The target was a Streptococcus toxin of the RelE/ParE family, from a type II toxin-antitoxin system.

Target sequence: MEKYRVIISPKLIEQIKSIRDYVANVKLSPETAERLVTAIFDEIESLELFPERGFDADEKIGVKIDKNGRSSRGIIIQNGKYIVIYTVNQEEHIVEVAFLFSSKTDYAKLFR

Starting antibody Fv, numbered sequentially along each chain: VH: QITLKESGPTLVKPTQTLTLTCTFSGFSVDDDNVLASWIRQPPGKALEWLASIQFDDEKDYNPSLKSRLTVTKDTSKNQVVLTMTNMDPVDTATYYCARLKNIKLDYWGQGTLVTVSS VL: DIQMTQSPSSLSTSVGDRVTITCRASQDIIGLLAWYQQKPGKAPKLLIYDAKSLQSGVASRFSGSGSGTDFTFTISSLQPEDVATYFCQQMWGGLITFGQGTKLEIK

Computed backbone of the complex, before any changes:
Amino acid sequence: MEKYRVIISPKLIEQIKSIRDYVANVKLSPETAERLVTAIFDEIESLELFPERGFDADEKIGVKIDKNGRSSRGIIIQNGKYIVIYTVNQEEHIVEVAFLFSSKTDYAKLFR
Amino acid sequence: QITLKESGPTLVKPTQTLTLTCTFSGFSVDDDNVLASWIRQPPGKALEWLASIQFDDEKDYNPSLKSRLTVTKDTSKNQVVLTMTNMDPVDTATYYCARLKNIKLDYWGQGTLVTVSS
Amino acid sequence: DIQMTQSPSSLSTSVGDRVTITCRASQDIIGLLAWYQQKPGKAPKLLIYDAKSLQSGVASRFSGSGSGTDFTFTISSLQPEDVATYFCQQMWGGLITFGQGTKLEIK
Repeated sequence: MEKYRVIISPKLIEQIKSIRDYVANVKLSPETAERLVTAIFDEIESLELFPERGFDADEKIGVKIDKNGRSSRGIIIQNGKYIVIYTVNQEEHIVEVAFLFSSKTDYAKLFR
Repeated sequence: QITLKESGPTLVKPTQTLTLTCTFSGFSVDDDNVLASWIRQPPGKALEWLASIQFDDEKDYNPSLKSRLTVTKDTSKNQVVLTMTNMDPVDTATYYCARLKNIKLDYWGQGTLVTVSS
Repeated sequence: DIQMTQSPSSLSTSVGDRVTITCRASQDIIGLLAWYQQKPGKAPKLLIYDAKSLQSGVASRFSGSGSGTDFTFTISSLQPEDVATYFCQQMWGGLITFGQGTKLEIK
């Protein structure tokens, strides 16, 4: 069972911080915000094993997402609420995690 | 051992409010990535999802029933409570609570039949 | 709101036959689809999750396939204990919708 190194982009970290800030400051629940962020990171880190399990994100969105032309994959986390988009470098055993989007939004619009 | 048990009235009159409680054993309703869900099934008909409540108190409701539904959580009692207003005979169904974890409804209560009639 | 259309509504076939049931989602749900078995008077039992993954303790004759909007559930060789109603379920965006069910009987 081979482990991949999971690399999380600065953009994704900003997206997670925005979720944290919303729950902590608008819903006034800072403990819940920390639990949610921890759960999100744990699900993303799970990509260290079997990262090819994700769906074809390029097909779902209808364009090549990665600017360098690599195939993008996705997983759905938090019981269907968020989509995580990443690429897999099998030779180097690296998973590069690029985006986190709400499944309820028209996130595909951002790539057209 | 994970179990869920629904409790509440089995007979409700039209226009009354139904209150059902689900009691959890073997796990906490407050565990990370766990949702408690309410689903009903009228006799001989399909399952219909009603509401879910998440560990962070985020709630989702069936849009067609949202105005009649409230779901709440009591972590200290390890319970989830469903309230459904303005009951009608068409709401006669078996009401289930179920655990949703890792995108799976993996544990279900035995269900409780609620009959709505005069 | 995502509708799940399940086909057929009922099916009668023989022990040992291959059984195929389909679900179609009104929108792309990728692979957020599960299959359940329900016997009379009992709560549903999870068989397949993520469209294709077999739940622990479930017989290998059950399988699922598909992605996007079109999904298939298969029993490779029908056994007498498989008489039940089968439901698909989607969970896109945290909202749950069930198919109307397929009642499976043995001739």

All structures and binding effects here were predicted by computation, and none was measured in a laboratory.

The first design combined light Leu32Gly with light Trp92Gln, and predicted affinity fell. Neither it nor the starting antibody could be placed reliably on the toxin, so no contacts explained the loss. The start remained the current lead.

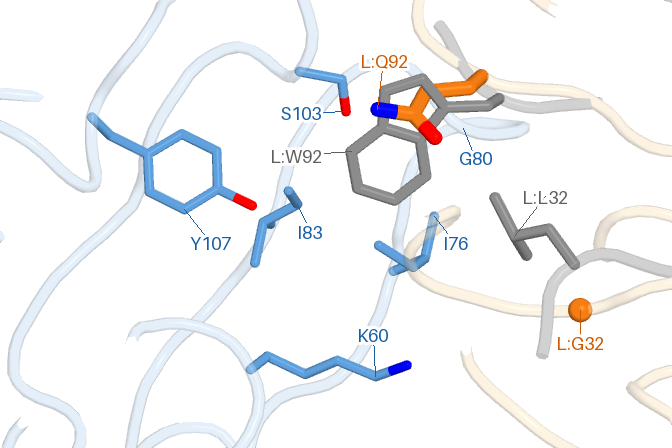
Light Leu32Gly and Trp92Gln, with old side chains in gray, new ones in orange, and target residues including Ile76, Ile83 and Ser103 in blue. Throughout, dashed lines are the polar contacts of just the one model drawn; the text goes by what most predictions agree on, which may be fewer bonds.

Heavy Leu35Phe with light Gly93Ala also gave a predicted loss. Both replacements added bulk, in CDR-H1 and CDR-L3 respectively, but the binding geometry stayed uncertain and neither could be blamed individually.

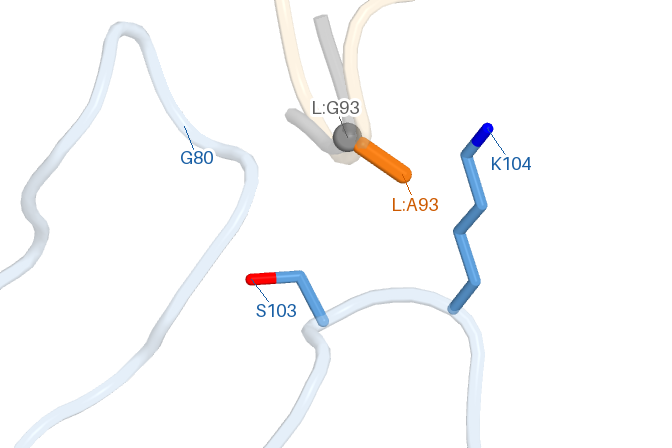
Light Gly93Ala with target Gly80, Ser103 and Lys104.

Heavy Asp56Thr with light Met91Tyr made the modelled interaction weaker. The pair removed a charge from CDR-H2 and put a ring into CDR-L3, again without a dependable complex to interpret.

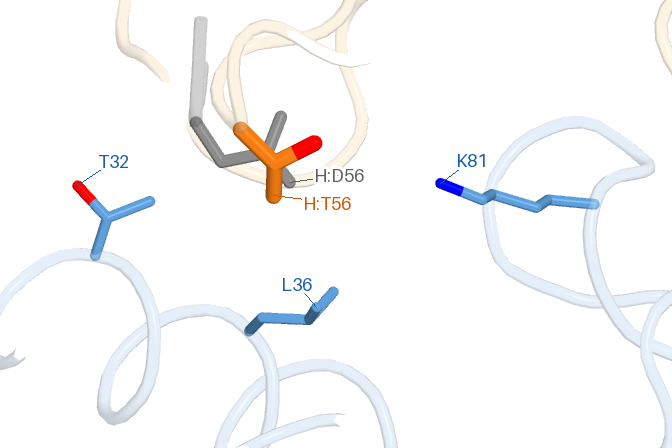
Heavy Asp56Thr with target Thr32, Leu36 and Lys81.

Heavy Asp32Leu with light Met91Val left predicted affinity about level. How these CDR-H1 and CDR-L3 residues met the target was unresolved, and the start was retained.

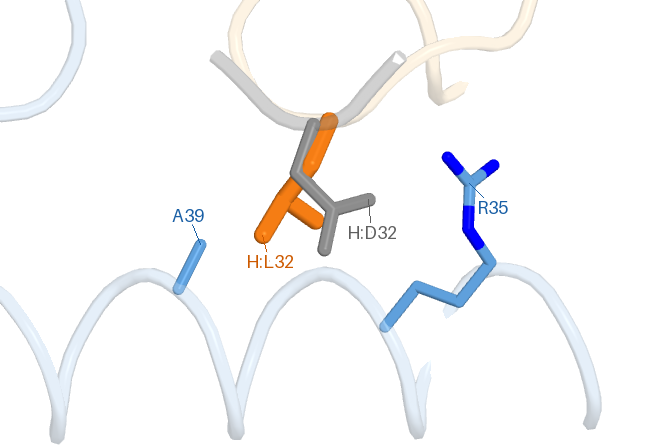
Heavy Asp32Leu beside target Arg35 and Ala39.

Heavy Ile103Asn, in CDR-H3, produced a large predicted gain and became the current lead. Where the isoleucine version had no well-defined placement, the asparagine hydrogen-bonded to the backbone of target Ile76 and Asn79, and its own backbone bonded to Asn79 too. An amide can donate and accept hydrogen bonds, which an isoleucine side chain cannot, so it probably anchored CDR-H3 against this stretch of target backbone.

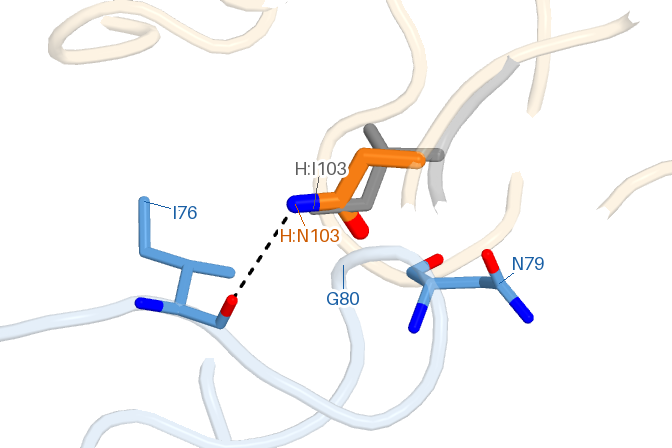
Heavy Ile103Asn with target Ile76, Asn79 and Gly80.

Light Trp92Tyr made little difference to predicted binding and was not kept. Either ring lay against target Ile76, Ile83 and Ser103 and hydrogen-bonded to the Ser103 backbone, so tyrosine seemed to do the same job. Heavy Asn103 picked up a bond to the backbone of target Gly80, without evident benefit.

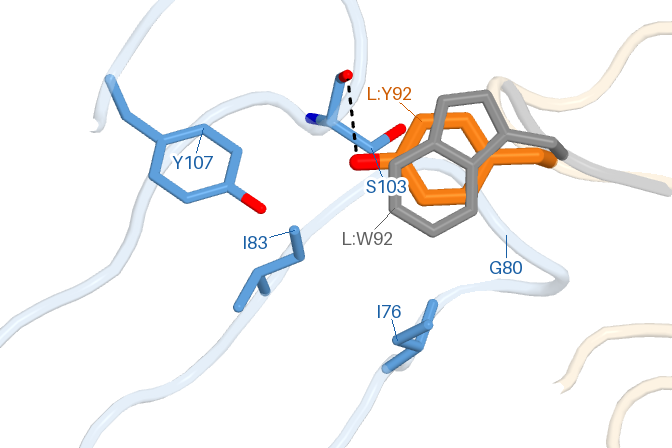
Light Trp92Tyr among target Ile76, Ile83 and Ser103.

The design pairing heavy Asp32Leu with light Trp92Leu was expected to be a stronger binder, and both replacements were carried forward. Heavy position 32 traded a salt bridge with target Arg35 for packing against Arg35, Thr38 and Ala39 on a helix. Light position 92 gave up its ring packing and hydrogen bond, and only grazed target Ile76, Gly80 and Ser103. A better nonpolar fit on the helix or less crowding around CDR-L3 might have helped, but this design could not separate them.

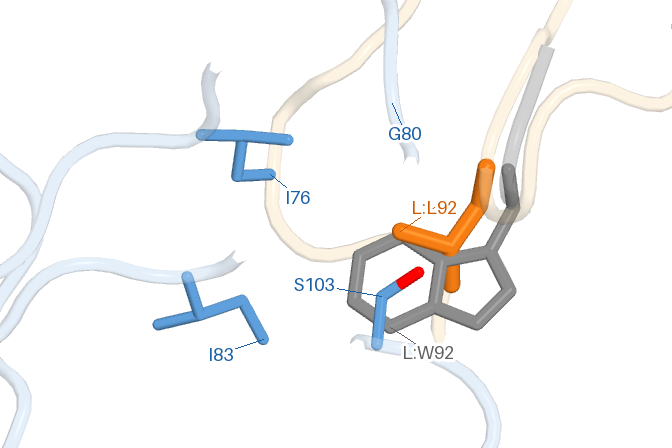
Light Trp92Leu with target Ile76, Gly80, Ile83 and Ser103.

With light Ser53Phe, in CDR-L2, predicted affinity rose, giving a new current lead. The serine had made no lasting contact, whereas phenylalanine reached target Phe50 and Arg53. An aromatic ring suits both another ring and the flat face of an arginine, so the added contact was a likely cause. Elsewhere, heavy Asn33 gained a hydrogen bond to the target backbone at Ala39, and heavy Asn103 did so at Asn79 and Gly80, while heavy Gln54 lost its bond to target Lys81.

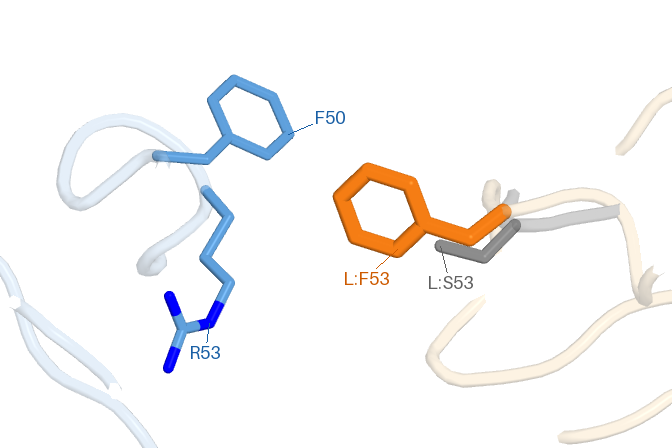
Light Ser53Phe beside target Phe50 and Arg53.

Light Ile30Glu, in CDR-L1, caused a large predicted loss and was dropped. Isoleucine had rested against target Phe55, Lys60, Ile76 and Ile83. Glutamate formed a salt bridge with Lys60 and a hydrogen bond to target Tyr107, but no longer reached Phe55 or Ile83, and CDR-H1 lost contacts with target Thr38 and Ala39. The new polar bonds apparently could not repay the cost of putting a charge into a mostly greasy patch.

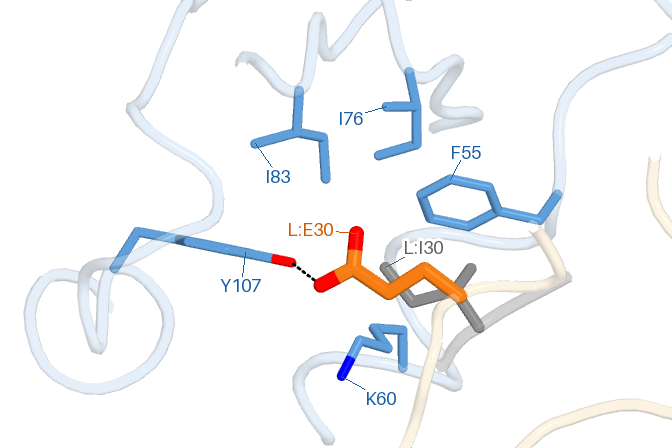
Light Ile30Glu among target Phe55, Lys60, Ile76, Ile83 and Tyr107.

Heavy Asp56Leu left the modelled interaction about as strong as before, so the current lead stood. Leucine kept the contact with target Thr32 and added Arg35 and Leu36, but the hydrogen bond from this position's backbone to target Lys27 disappeared. Neighbouring heavy Phe55 shifted its packing from target Leu36 to Ala39, and the various gains and losses seemed to cancel.

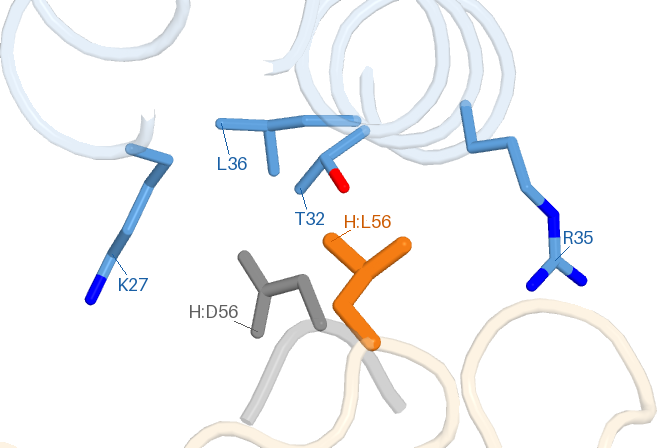
Heavy Asp56Leu with target Lys27, Thr32, Arg35 and Leu36.

Light Ile30Met lowered predicted affinity and was set aside. Methionine still touched target Phe55, Lys60 and Ile76, but missed Ile83. The loss was milder than with glutamate, suggesting that nonpolar character mattered here and that the compact, branched isoleucine fitted better than a flexible chain.

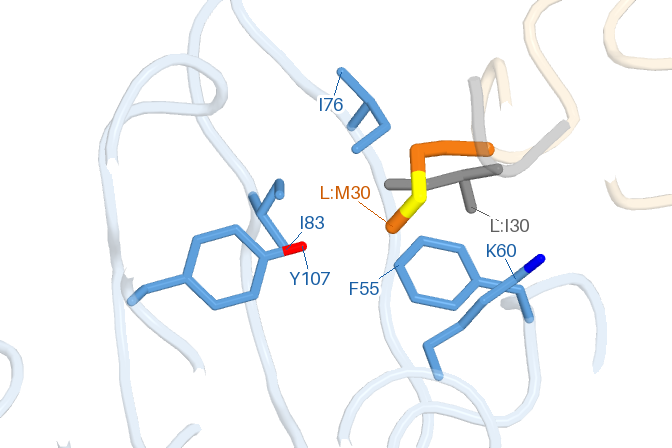
Light Ile30Met among target Phe55, Lys60, Ile76 and Ile83.

Heavy Leu32Asn brought no clear predicted change, and leucine stayed. Packing against target Arg35 and Thr38 gave way to a hydrogen bond with Arg35. Since arginine offers both a hydrocarbon stem and a polar tip, either kind of partner was plausibly acceptable.

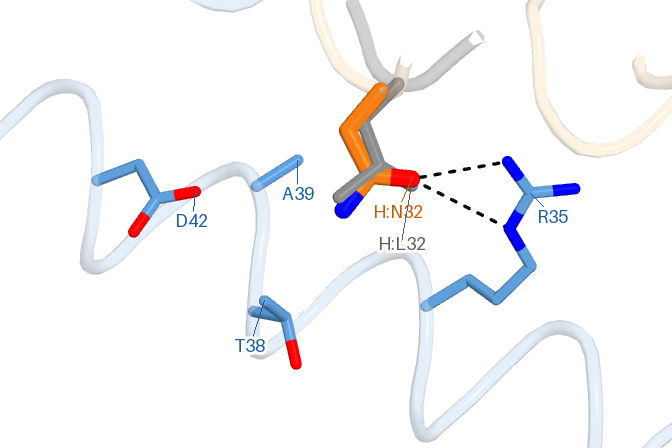
Heavy Leu32Asn with target Arg35, Thr38, Ala39 and Asp42.

Heavy Leu35Ala made the modelled interaction stronger and joined the current lead. Leucine had pressed against target Asn79, which alanine hardly reached, so the local contacts alone did not explain the gain. Heavy Phe55, however, gained packing against target Ala39 and a hydrogen bond from its backbone to target Arg35. The smaller residue may have let the heavy-chain loops settle more comfortably. The earlier loss with phenylalanine here fitted that idea, although that design had carried a second replacement.

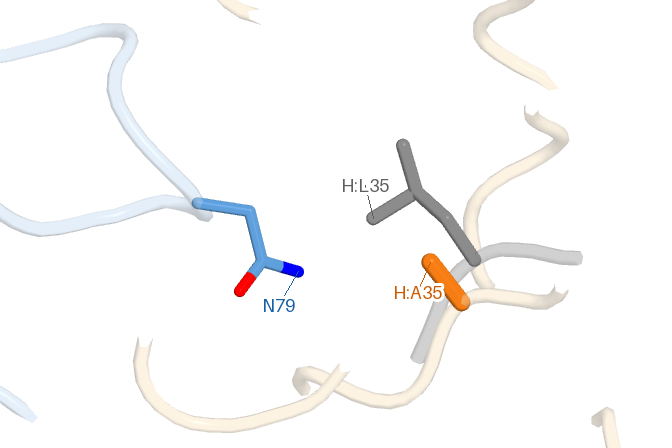
Heavy Leu35Ala beside target Asn79.

When heavy Asn102Ser and heavy Asn103Thr were made together, predicted affinity fell sharply, and both asparagines were retained. Each had bonded through its backbone to target Asn79, and Asn103 had also bonded to the backbone of target Ile76 and Gly80. Serine merely brushed Asn79, and threonine held no persistent contact. The salt bridge from heavy Glu58 to target Lys81 and the contact of light Phe53 with target Phe50 went too. Losing the CDR-H3 anchor probably loosened the wider interface, though the share due to each replacement was unknown.

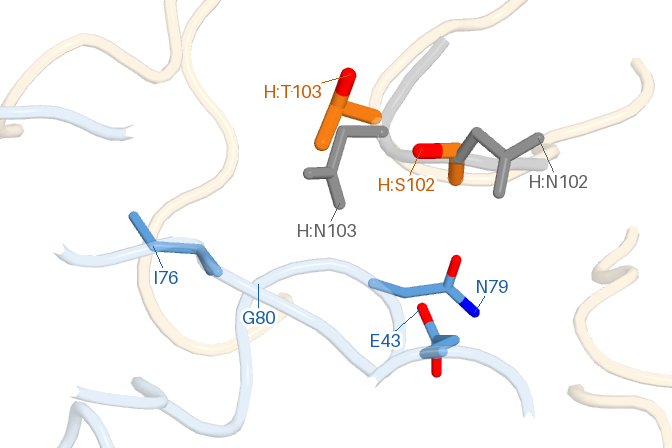
Heavy Asn102Ser and Asn103Thr with target Glu43, Ile76, Asn79 and Gly80.

Light Leu92Ile was essentially neutral in the prediction and was not adopted. Both isomers only skimmed target Ile76 and Gly80, so moving the branch point presumably had little to act on.

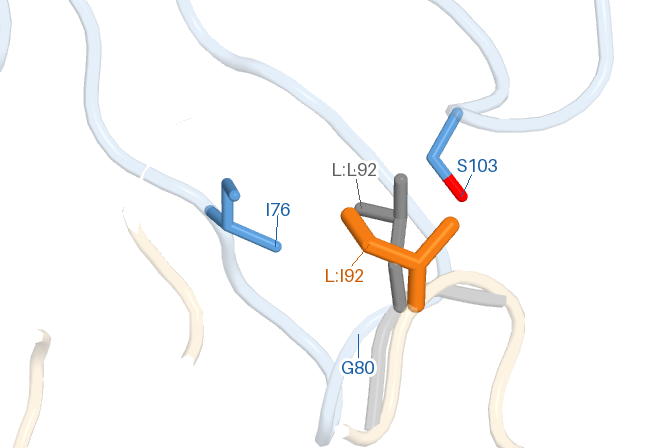
Light Leu92Ile near target Ile76, Gly80 and Ser103.

After heavy Asp30Gln, in CDR-H1, predicted affinity held steady and the current lead was unchanged. The salt bridge to target Arg35 vanished, while the bond from the binder's backbone to that arginine survived. The charge pair therefore appeared to contribute little.

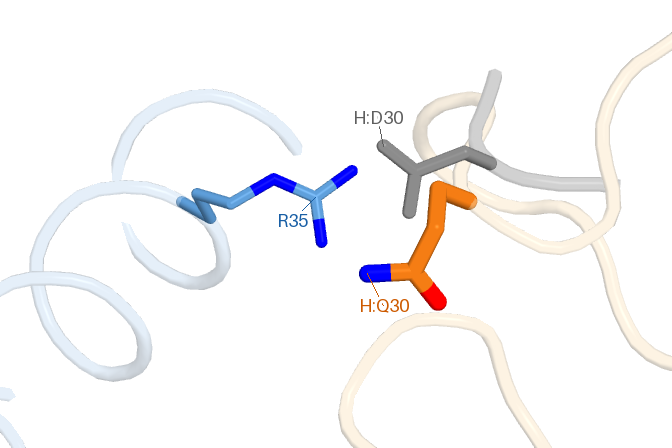
Heavy Asp30Gln beside target Arg35.

The design with light Leu32His was expected to be a weaker binder and was discarded. Both side chains lay against target Ile76, but with histidine present, light Ile30 lost its own contact with Ile76, and heavy Asp56 and Glu58 let go of target Lys27. The more polar, rigid ring may have suited this nonpolar spot poorly and disturbed the surrounding fit.

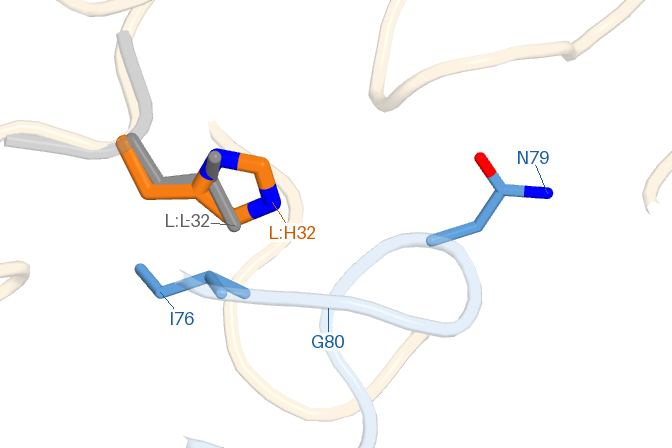
Light Leu32His with target Ile76, Asn79 and Gly80.

The best design overall carried heavy Asp32Leu, Leu35Ala and Ile103Asn with light Ser53Phe and Trp92Leu. It had a confidently modelled interface and was predicted to bind far more strongly than the start.

Its sequence: VH: QITLKESGPTLVKPTQTLTLTCTFSGFSVDDLNVAASWIRQPPGKALEWLASIQFDDEKDYNPSLKSRLTVTKDTSKNQVVLTMTNMDPVDTATYYCARLKNNKLDYWGQGTLVTVSS VL: DIQMTQSPSSLSTSVGDRVTITCRASQDIIGLLAWYQQKPGKAPKLLIYDAKFLQSGVASRFSGSGSGTDFTFTISSLQPEDVATYFCQQMLGGLITFGQGTKLEIK

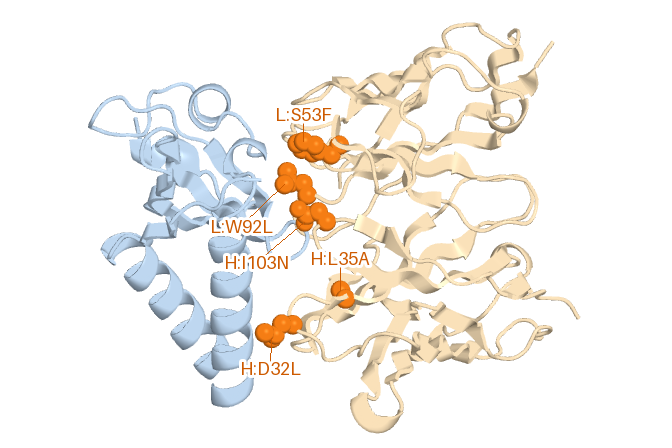
The whole final complex, with the target in pale blue, the binder in pale orange, and side chains that differ from the start as orange spheres.

Above all, the predictions favored asparagine at heavy 103, hydrogen-bonding to the target backbone at Ile76 and Gly80 while the backbone of heavy 102 and 103 held target Asn79. They also favored branched nonpolar residues at light 30 and 32 over the patch around target Ile76, an aromatic ring at light 53 against target Phe50 and Arg53, and a small side chain at heavy 35. In the final model, heavy Leu32, Asn33 and Phe55 covered the target helix around Arg35 and Ala39, and acidic residues met target Lys27, Lys60 and Lys81. Heavy 30, 32 and 56 and light 92 tolerated alternatives. The predictions disfavored a charge or a flexible chain at light 30, histidine at light 32, and exchanging the two CDR-H3 asparagines for shorter hydroxyl side chains.